# A nanobody against hcp1: reading the interface edit by edit

A lysine on a surface loop of hcp1, a protein from a Rubrivivax bacterium, offers a binder several things at once: a hydrocarbon stem to lie against, a positively charged tip and a backbone that can hydrogen bond. Here hcp1 is the target and the binder is a 118-residue nanobody. All structures are computer models, and every effect on binding is a prediction drawn from them rather than a measurement.

Target sequence: MAIKGAYGQEDFLLYLEGIKGESRNIKFPEQIEVESWSFGLSQTGSFGYGGAGGGAGKVQFKELSFVTKMCAASPKLQTACVTGQHIPKAILTCCKAGGSQQFPFYTVTLTDVLVSGYTIKAEGETVLPQDFVTLSFAKIEVAYSTQSAGGNMGAAIKAGWDLNRNAPV

Starting nanobody: QVQLVESGGGLVQAGGSLRLSCVVSGSTLNTINMGWYRQAPGKQRELVAAIDPNGSTGYVDSVKGRFTISKDNAKKTVYLQMNSLKPEDTADYFCNLFRGGLSAEDVWGQGTQVTVSS

The two are predicted to dock like this:
């Protein structure tokens, strides 16, 4: 039964406003199917010593990076990078199996997004090349939810930062 | 708080049509996926159709070609046009919002009953 998929696998779906992928997930139609992703941040602050000048510095966010197989989105991602296209919103959704339904346990929402890098690689005997993409953004919001014993979503734990204001969302 | 109000259900003969409406209040909706679910007595609620802000739609195989999901962002309303109805479409129909995450997916209205007679 080679055609039966495994349940319980994590799926990463990326919505980009104005750019469609090929997801056949009924809940996330035509989103970009992400193979891997990452982001990070660091604090440049210092502690003051008895003076009035001490305090937290500016948070620095690394760009969000993701990898996808070549798909309908690929030419548009390349064009968006070349032209500096403004993408008002991007939403990365991480799902896992929750009984008979996918459970979105983590989301990353980016506002005022730019495709800051686009690299395509074709290696070995792979059927499809891969896109390696970076996104810069002005605002980020994350949400995490647990799944209750009955399979329902638990309360969300949220955080967000506006990079331009250097302040919480 | 987000509130969802479904309407448009009723009794219809097989082969007939209905249009369901879902009015959303209490939320900022610009980038939210929206979906219609149904639940027959004694069965689990199942996703029937979904639409995203890019206008992409998805349908379960049992309704493809017969049901059409659409939305009106200005009216904050999601529609489900159901044509060529069959008795197996009989169920309570619910709309739901899902933003790749967490708000609204745990919020359900009372639903609207569709009964298709043979």
């Amino acid at each position: 039964m080679a055609i039966k998929g495994a349940y319980g696998q994590e799926d990463f779906l990326l919505y980009l406003e104005g750019i469609k992928g090929e997801s056949r997930n009924i809940k996330f139609p035509e989103q970009i199917e992400v193979e891997s992703w990452s982001f990070g941040l660091s604090q440049t602050g210092s502690f003051g010593y008895g003076g009035a000048g001490g305090g937290a510095g500016k948070v620095q966010f690394k760009e969000l990076s993701f990898v996808t197989k070549m798909c309908a989105a690929s030419p548009k991602l390349q064009t968006a990078c070349v032209t500096g296209q403004h993408i008002p919103k991007a939403i990365l959704t991480c799902c896992k199996a929750g009984g008979s339904q996918q459970f979105p346990f983590y989301t990353v929402t980016l506002t005022d997004v730019l495709v800051s890098g686009y690299t395509i690689k074709a290696e070995g005997e792979t059927v499809l090349p891969q896109d390696f993409v970076t996104l810069s953004f002005a605002k980020i919001e994350v949400a995490y939810s647990t799944q209750s014993a009955g399979g329902n979503m638990g309360a969300a734990i949220k955080a967000g930062w506006d990079l331009n204001r250097n302040a919480p969302v | 708080q987000v509130q969802l109000v479904e309407s448009g259900g009723g009794l219809v003969q097989a082969g007939g049509s209905l249009r369901l409406s879902c009015v959303v209040s209490g939320s900022t909706l610009n980038t939210i996926n929206m979906g219609w679910y149904r639940q027959a007595p004694g069965k689990q609620r199942e996703l029937v159709a979904a639409i995203d802000p890019n206008g992409s739609t998805g349908y379960v195989d049992s309704v493809k070609g017969r049901f059409t999901i659409s939305k009106d962002n200005a009216k904050k309303t999601v529609y489900l046009q159901m044509n060529s109805l069959k008795p197996e479409d009989t169920a309570d129909y619910f709309c739901n919002l899902f933003r790749g995450g967490l708000s609204a997916e745990d919020v359900w209205g009372q639903g609207t009953q569709v009964t298709v007679s043979s």

Residues are numbered sequentially along each chain, not by an antibody scheme. The lysine is the target's Lys27. At the start, the binder's Phe98 and framework Leu47 rest against it, and Asn33 hydrogen bonds to its backbone. The binder's CDR2 loop covers target Tyr15, Lys20, Pro29 and Glu30, while CDR3 reaches strand residues Thr93 and Ala143 and loop residue Met153.

Each step edits the nanobody and compares the result with the reference, the best design so far.

## CDR3 and the target's strands

Step 1 makes p.Gly101Arg in CDR3, and predicted binding is greatly reduced. The glycine only grazes target Pro104, Thr107 and Met153, and with arginine the model finds no reliable way to seat the binder. Glycine takes little room and permits backbone angles that other residues resist, so the loop may need either property here. The starting design remains the reference.

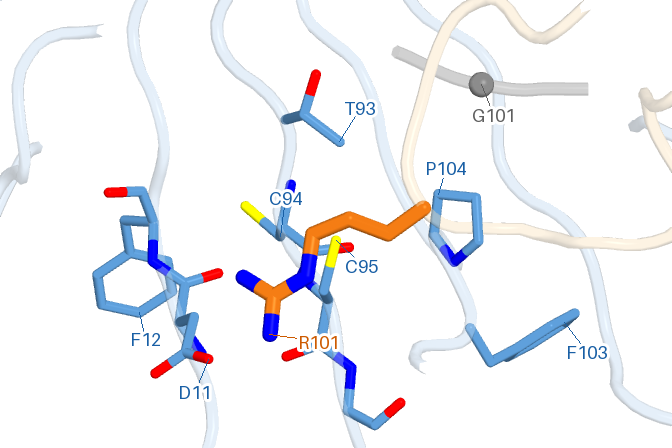
The p.Gly101Arg variant laid onto the earlier pose near target Thr93, Lys96, Phe103 and Pro104, with the old side chain gray, the new one orange and target residues blue. Here and below, any dashes link polar atoms that lie close in one sampled model; the description keeps to bonds found in a majority of the models.

In step 2, p.Asp106Ser, further along CDR3, is predicted to be very damaging. Asp106 has no consistent contact with the target, yet the serine variant cannot be placed with confidence. The contacts do not explain this loss, and the edit is dropped.

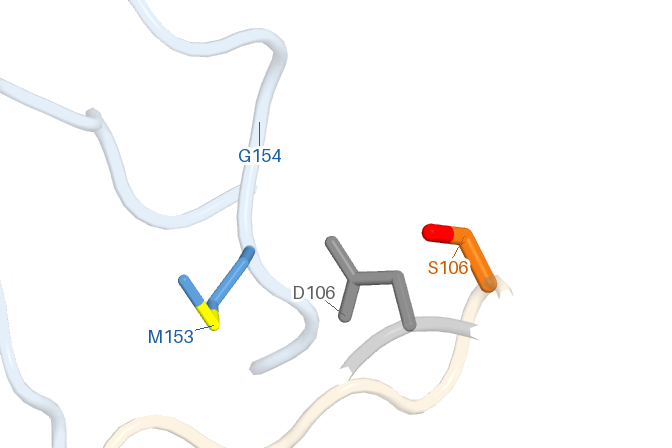
The p.Asp106Ser variant laid onto the earlier pose, beside target Met153 and Gly154.

## CDR2 and the loop around Ile26

Step 3 introduces p.Tyr59Ile in CDR2, and the predicted effect is positive. Both the aromatic tyrosine and the smaller, branched isoleucine merely brush target Ile26. However, the binder shifts, and its Ala50 now lies against target Lys27. The benefit may come from this repositioning, since residue 59 gains no contact itself. The Ile59 design becomes the reference.

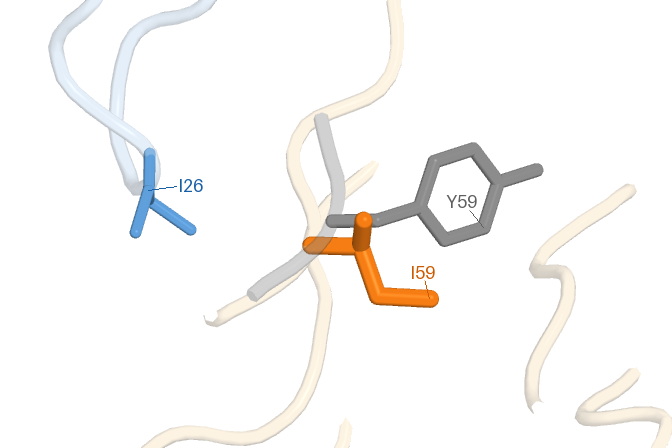
The p.Tyr59Ile edit next to target Ile26.

Step 4, p.Asp52Leu in CDR2, is predicted to destabilize the complex severely. Asp52 sits lightly against target Tyr15, Pro29 and Gln31, and the leucine variant has no dependable pose. Leucine branches at the same atom as aspartate but is bulkier and cannot hydrogen bond through its side chain, which suggests that this spot needs a small polar group. Asp52 stays.

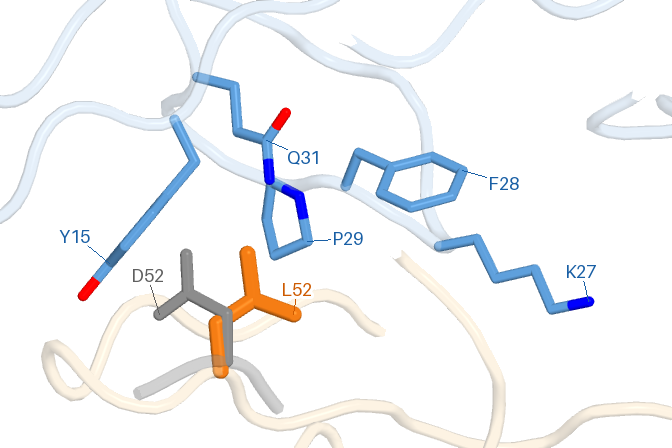
The p.Asp52Leu edit among target Tyr15, Lys27, Pro29 and Gln31.

## The margins of CDR3 and CDR2

With p.Glu105Tyr in CDR3, step 5 sharply reduces predicted binding. Glu105 has only glancing contact with target Ala155 and Lys158, and no convincing complex emerges with tyrosine. Trading a flexible acid for a neutral ring could remove a loose attraction to Lys158, although no salt bridge is seen there. The reference keeps its glutamate.

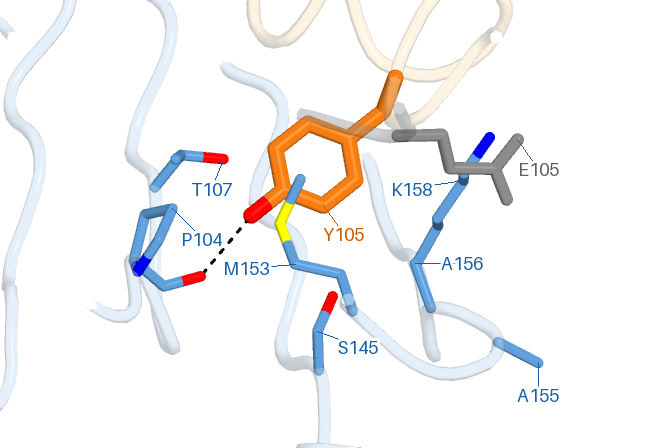
The p.Glu105Tyr edit near target Met153, Ala155 and Lys158.

Step 6 returns to CDR2 with p.Ile59Gly, and the predicted effect is negative. Glycine skims target Ile26 much as isoleucine does, so the contacts offer no explanation. Since isoleucine fares better than both tyrosine and glycine, a medium-sized branched side chain may best support the binder's own backbone here. Ile59 is retained.

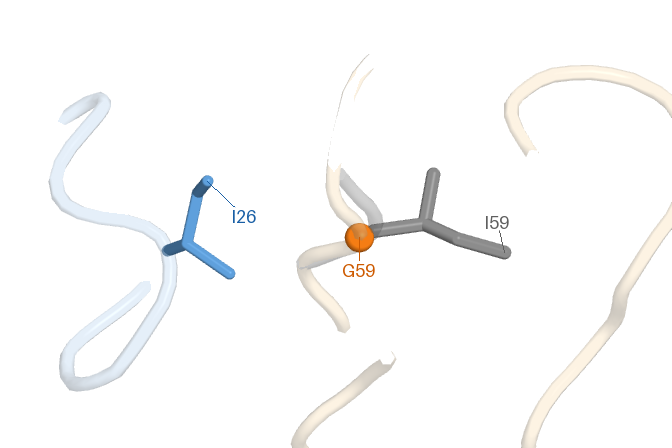
The p.Ile59Gly edit next to target Ile26.

## Lys27 and its surroundings

Step 7 makes p.Phe98Asp in CDR3, which is predicted to be advantageous. Where the phenylalanine ring leans on target Lys27, aspartate forms a salt bridge with it. The pose also moves: the binder's Gly100 gains a backbone hydrogen bond to target Thr107, and its Leu102 settles against target Pro104 and Phe105, while Ala50 loses its contact with Lys27.

Pairing with the lysine's charge appears to be worth more than covering it with a ring, though the new CDR3 contacts may contribute. The reference now carries Ile59 and Asp98.

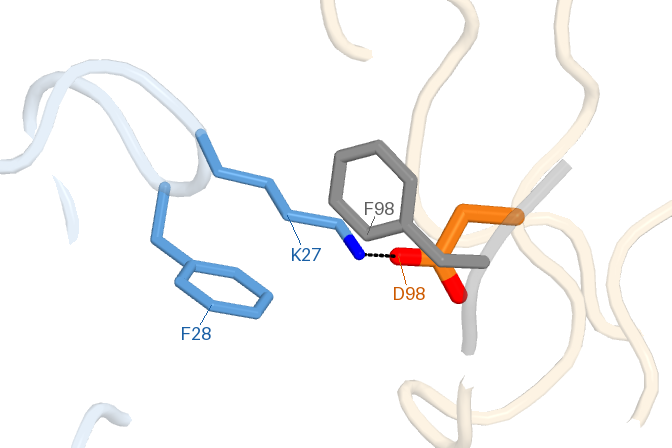
The p.Phe98Asp edit beside target Lys27 and Phe28.

Step 8 tries p.Asp52Leu on this new reference, and predicted binding again falls steeply. Asp52 now makes only faint contact with target Tyr15 and Pro29, and the leucine variant once more lacks a trustworthy pose. The same result in two backgrounds strengthens the inference that a nonpolar side chain is unsuitable here, so the edit is discarded.

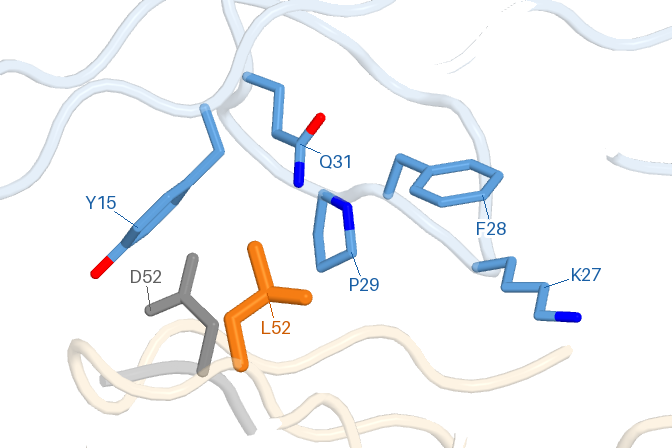
The p.Asp52Leu edit in the Asp98 design, near target Tyr15, Pro29 and Gln31.

## The tip of CDR3 and the approach of CDR2

In step 9, p.Gly101Ile has a strongly negative predicted effect. The glycine hardly reaches target Pro104 and Thr107, whereas isoleucine presses against the stretch from Pro104 to Thr107 and against Ala143, Tyr144 and Met153. Its neighbors pay for this. The binder's Gly100 loses its hydrogen bond to target Thr107, and Leu102 leaves target Pro104 and Phe105 for Ala156 and Lys158.

More contact at one residue need not make a better interface. Arginine and isoleucine differ greatly in chemistry, so their shared result points to a need for glycine's small size or flexibility. Gly101 stays.

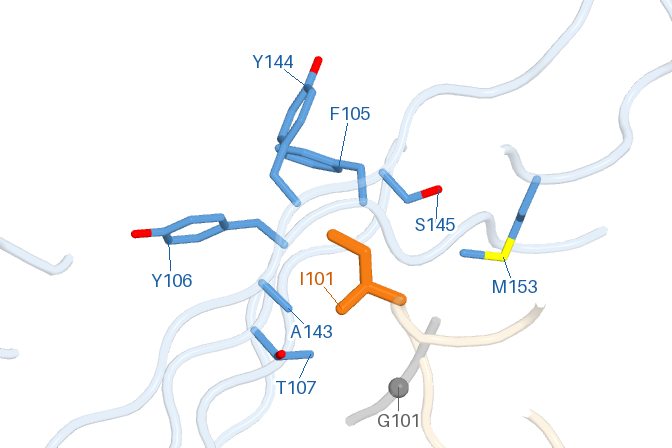
The p.Gly101Ile edit, with the old binder laid onto the new pose, near target Phe105, Thr107, Ala143, Tyr144 and Met153.

Step 10 brings p.Gly58Thr to CDR2 and is predicted to be highly damaging. Gly58 just grazes target Ile26 and Pro29, and with threonine the binding arrangement becomes uncertain. A side chain that branches close to the backbone may crowd this loop of the target. The reference is unchanged.

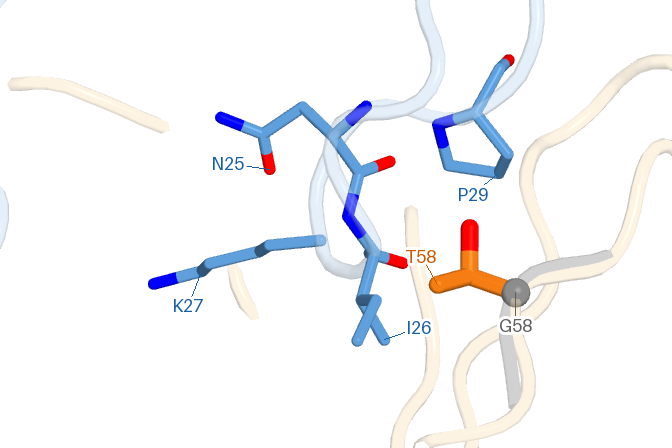
The p.Gly58Thr variant laid onto the earlier pose, beside target Ile26, Lys27 and Pro29.

Step 11 combines p.Asp52Leu in CDR2 with p.Leu102Met in CDR3, and predicted binding is much reduced. In the reference, Asp52 lies at the edge of target Tyr15 and Pro29, while Leu102 nestles against target Pro104, Phe105, Thr107, Ala143 and Tyr144. The double variant yields no credible pose. Leu52 alone already produces such a loss, so this step says little about methionine. Neither edit is kept.

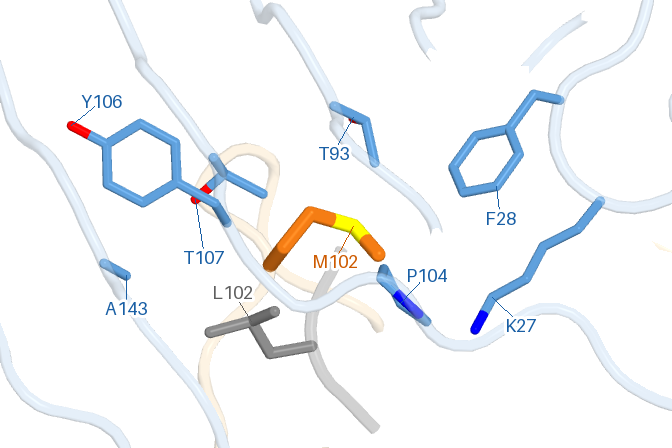
The p.Leu102Met edit of this pair, near target Pro104, Tyr106, Thr107 and Ala143.

## The Tyr15 patch and the Lys27 loop

For step 12, p.Asn54Asp in CDR2, the predicted effect is strongly negative. Asn54 hydrogen bonds to target Tyr15 and to the backbone of Leu16 and Gly18. It also rests on Tyr15, Glu17 and Lys20, and its own backbone bonds to Lys20. The aspartate variant cannot be positioned reliably.

Aspartate has almost the same shape as asparagine, but its side chain cannot donate hydrogen bonds. Losing that ability is a plausible cause, perhaps compounded by a negative charge near target Glu17. Asn54 is kept.

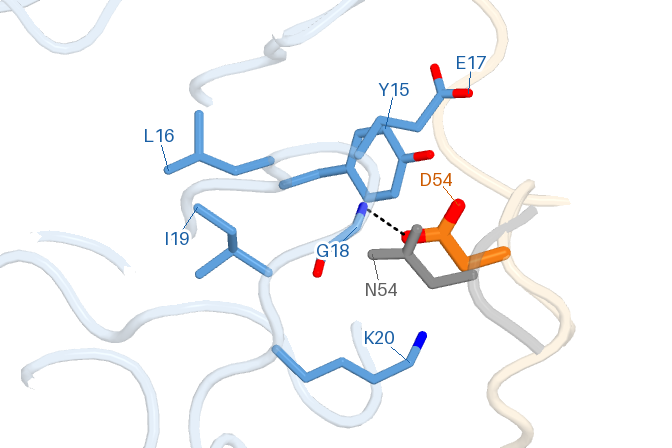
The p.Asn54Asp edit beside target Tyr15, Leu16, Glu17, Gly18 and Lys20.

Step 13 reverses a charge in CDR3 with p.Asp98Arg, which is predicted to destabilize the complex greatly. The salt bridge to target Lys27 is no longer possible, and the model settles on no firm pose. Repulsion between arginine and lysine is the likely reason, fitting the predicted order of acidic over neutral over basic at this position. Asp98 remains.

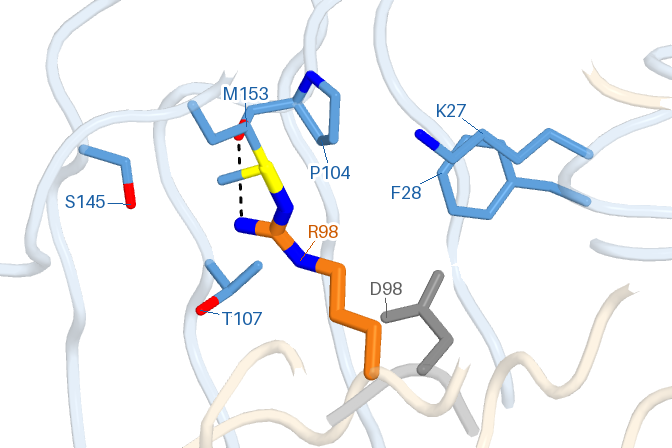
The p.Asp98Arg edit with target Lys27, Phe28, Pro104 and Thr107.

In step 14, p.Asn54Val also lowers predicted binding heavily. Valine's side chain can make none of asparagine's hydrogen bonds to target Tyr15, Leu16 and Gly18, and no reliable pose is found. Valine is uncharged, so repulsion cannot account for both results at position 54. Both replacements lack the amide, which is probably what this patch requires. The reference stands.

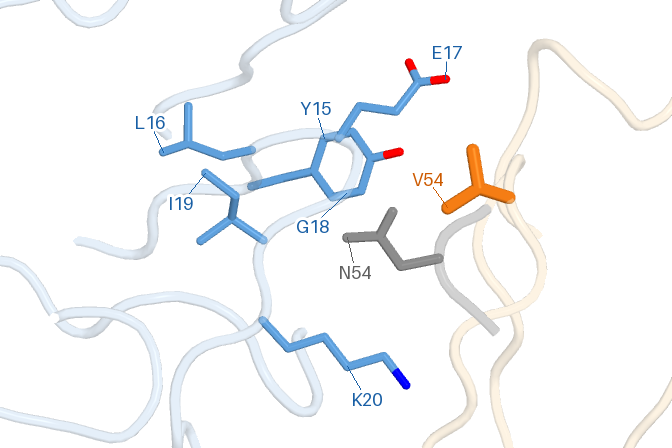
The p.Asn54Val edit beside target Tyr15, Leu16, Gly18 and Lys20.

## CDR3 and the region around Met153

Step 15 makes p.Gly100Lys in CDR3, and predicted binding is reduced. Gly100 hydrogen bonds through its backbone to target Thr107, whereas lysine lies against target Met153 instead. The binder's Leu102 also loses touch with target Tyr144. The long side chain seems to disturb the loop's fit by more than its new contact repays, and Gly100 is retained.

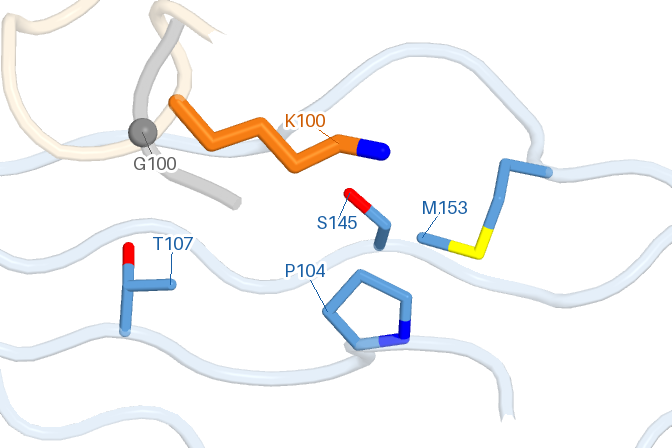
The p.Gly100Lys edit near target Pro104, Thr107, Ser145 and Met153.

Step 16 pairs p.Leu102Met with p.Asp106Ser, both in CDR3, and predicted binding is greatly improved. Leu102 sits on the target patch around Pro104, Thr107 and Ala143. Met102 instead lies across target Glu141, Lys158, Ala159, Gly160 and Val169, and its backbone hydrogen bonds to Glu141 and Lys158. Ser106 rests on target Met153, where Asp106 has no lasting contact.

The pose shifts as well. The binder's Asn30 gains a hydrogen bond to target Lys89, and Asn33 and Ala50 close against target Lys27. In exchange, Asn54 gives up its hydrogen bonds to target Tyr15 and Lys20, keeping those to Leu16 and Gly18, and Gly100 loses its bond to target Thr107.

Flexible, unbranched methionine and small, neutral serine may together let CDR3 lie along the target's strands. Neither can take the credit alone: Met102 is never tested by itself, and Ser106 alone is predicted to be very damaging in the starting design. Both are carried forward.

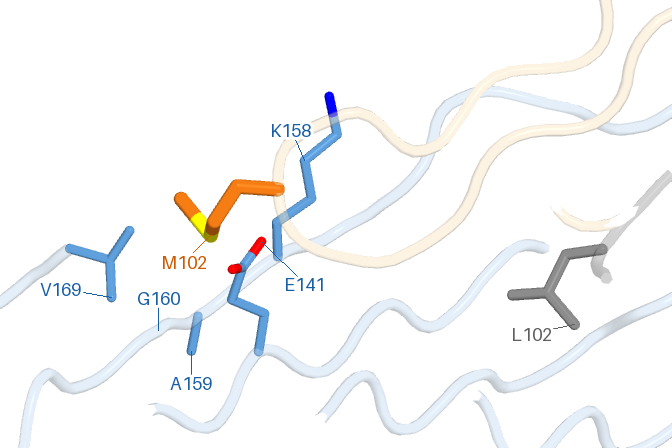
The p.Leu102Met edit, with the old binder laid onto the new pose, against target Glu141, Lys158, Ala159, Gly160 and Val169.

## What hcp1 wants from a binder

The best design carries p.Tyr59Ile, p.Phe98Asp, p.Leu102Met and p.Asp106Ser. Its interface is modelled with confidence, and its predicted binding is far better than that of the start.

Final nanobody: QVQLVESGGGLVQAGGSLRLSCVVSGSTLNTINMGWYRQAPGKQRELVAAIDPNGSTGIVDSVKGRFTISKDNAKKTVYLQMNSLKPEDTADYFCNLDRGGMSAESVWGQGTQVTVSS

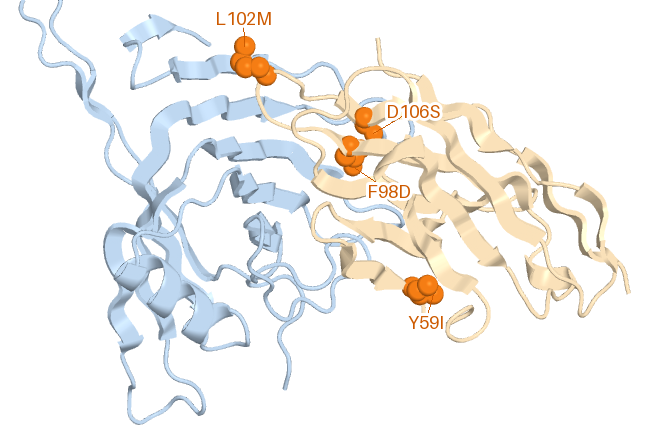
The whole final complex, with the target pale blue, the binder pale orange and the side chains that differ from the start as orange spheres.

At target Lys27, the predictions favor an acidic partner, the binder's Asp98, with Asn33, Leu47 and Ala50 close around the lysine. In CDR2 they favor small polar side chains: Asn54 bonds to the backbone of target Leu16 and Gly18, and Asp52 bonds to target Gln31 in the final model. Ser56, never edited, bonds to target Glu30. Isoleucine is the preferred residue among those tried at binder position 59.

In CDR3, the predictions favor Met102 and Ser106 as a pair, with methionine spread over the target's strands and serine against Met153. Backbone hydrogen bonds hold this loop, from the binder's Gly101 to target Thr109, from Met102 to Glu141 and Lys158, and from Ala104 to Lys158.

The models argue against a positive charge at binder position 98, leucine at 52, tyrosine in place of Glu105 and loss of the amide at 54. They also disfavor every side chain tried in place of Gly58, Gly100 and Gly101, so a lightly contacting glycine should not be assumed to mark space worth filling.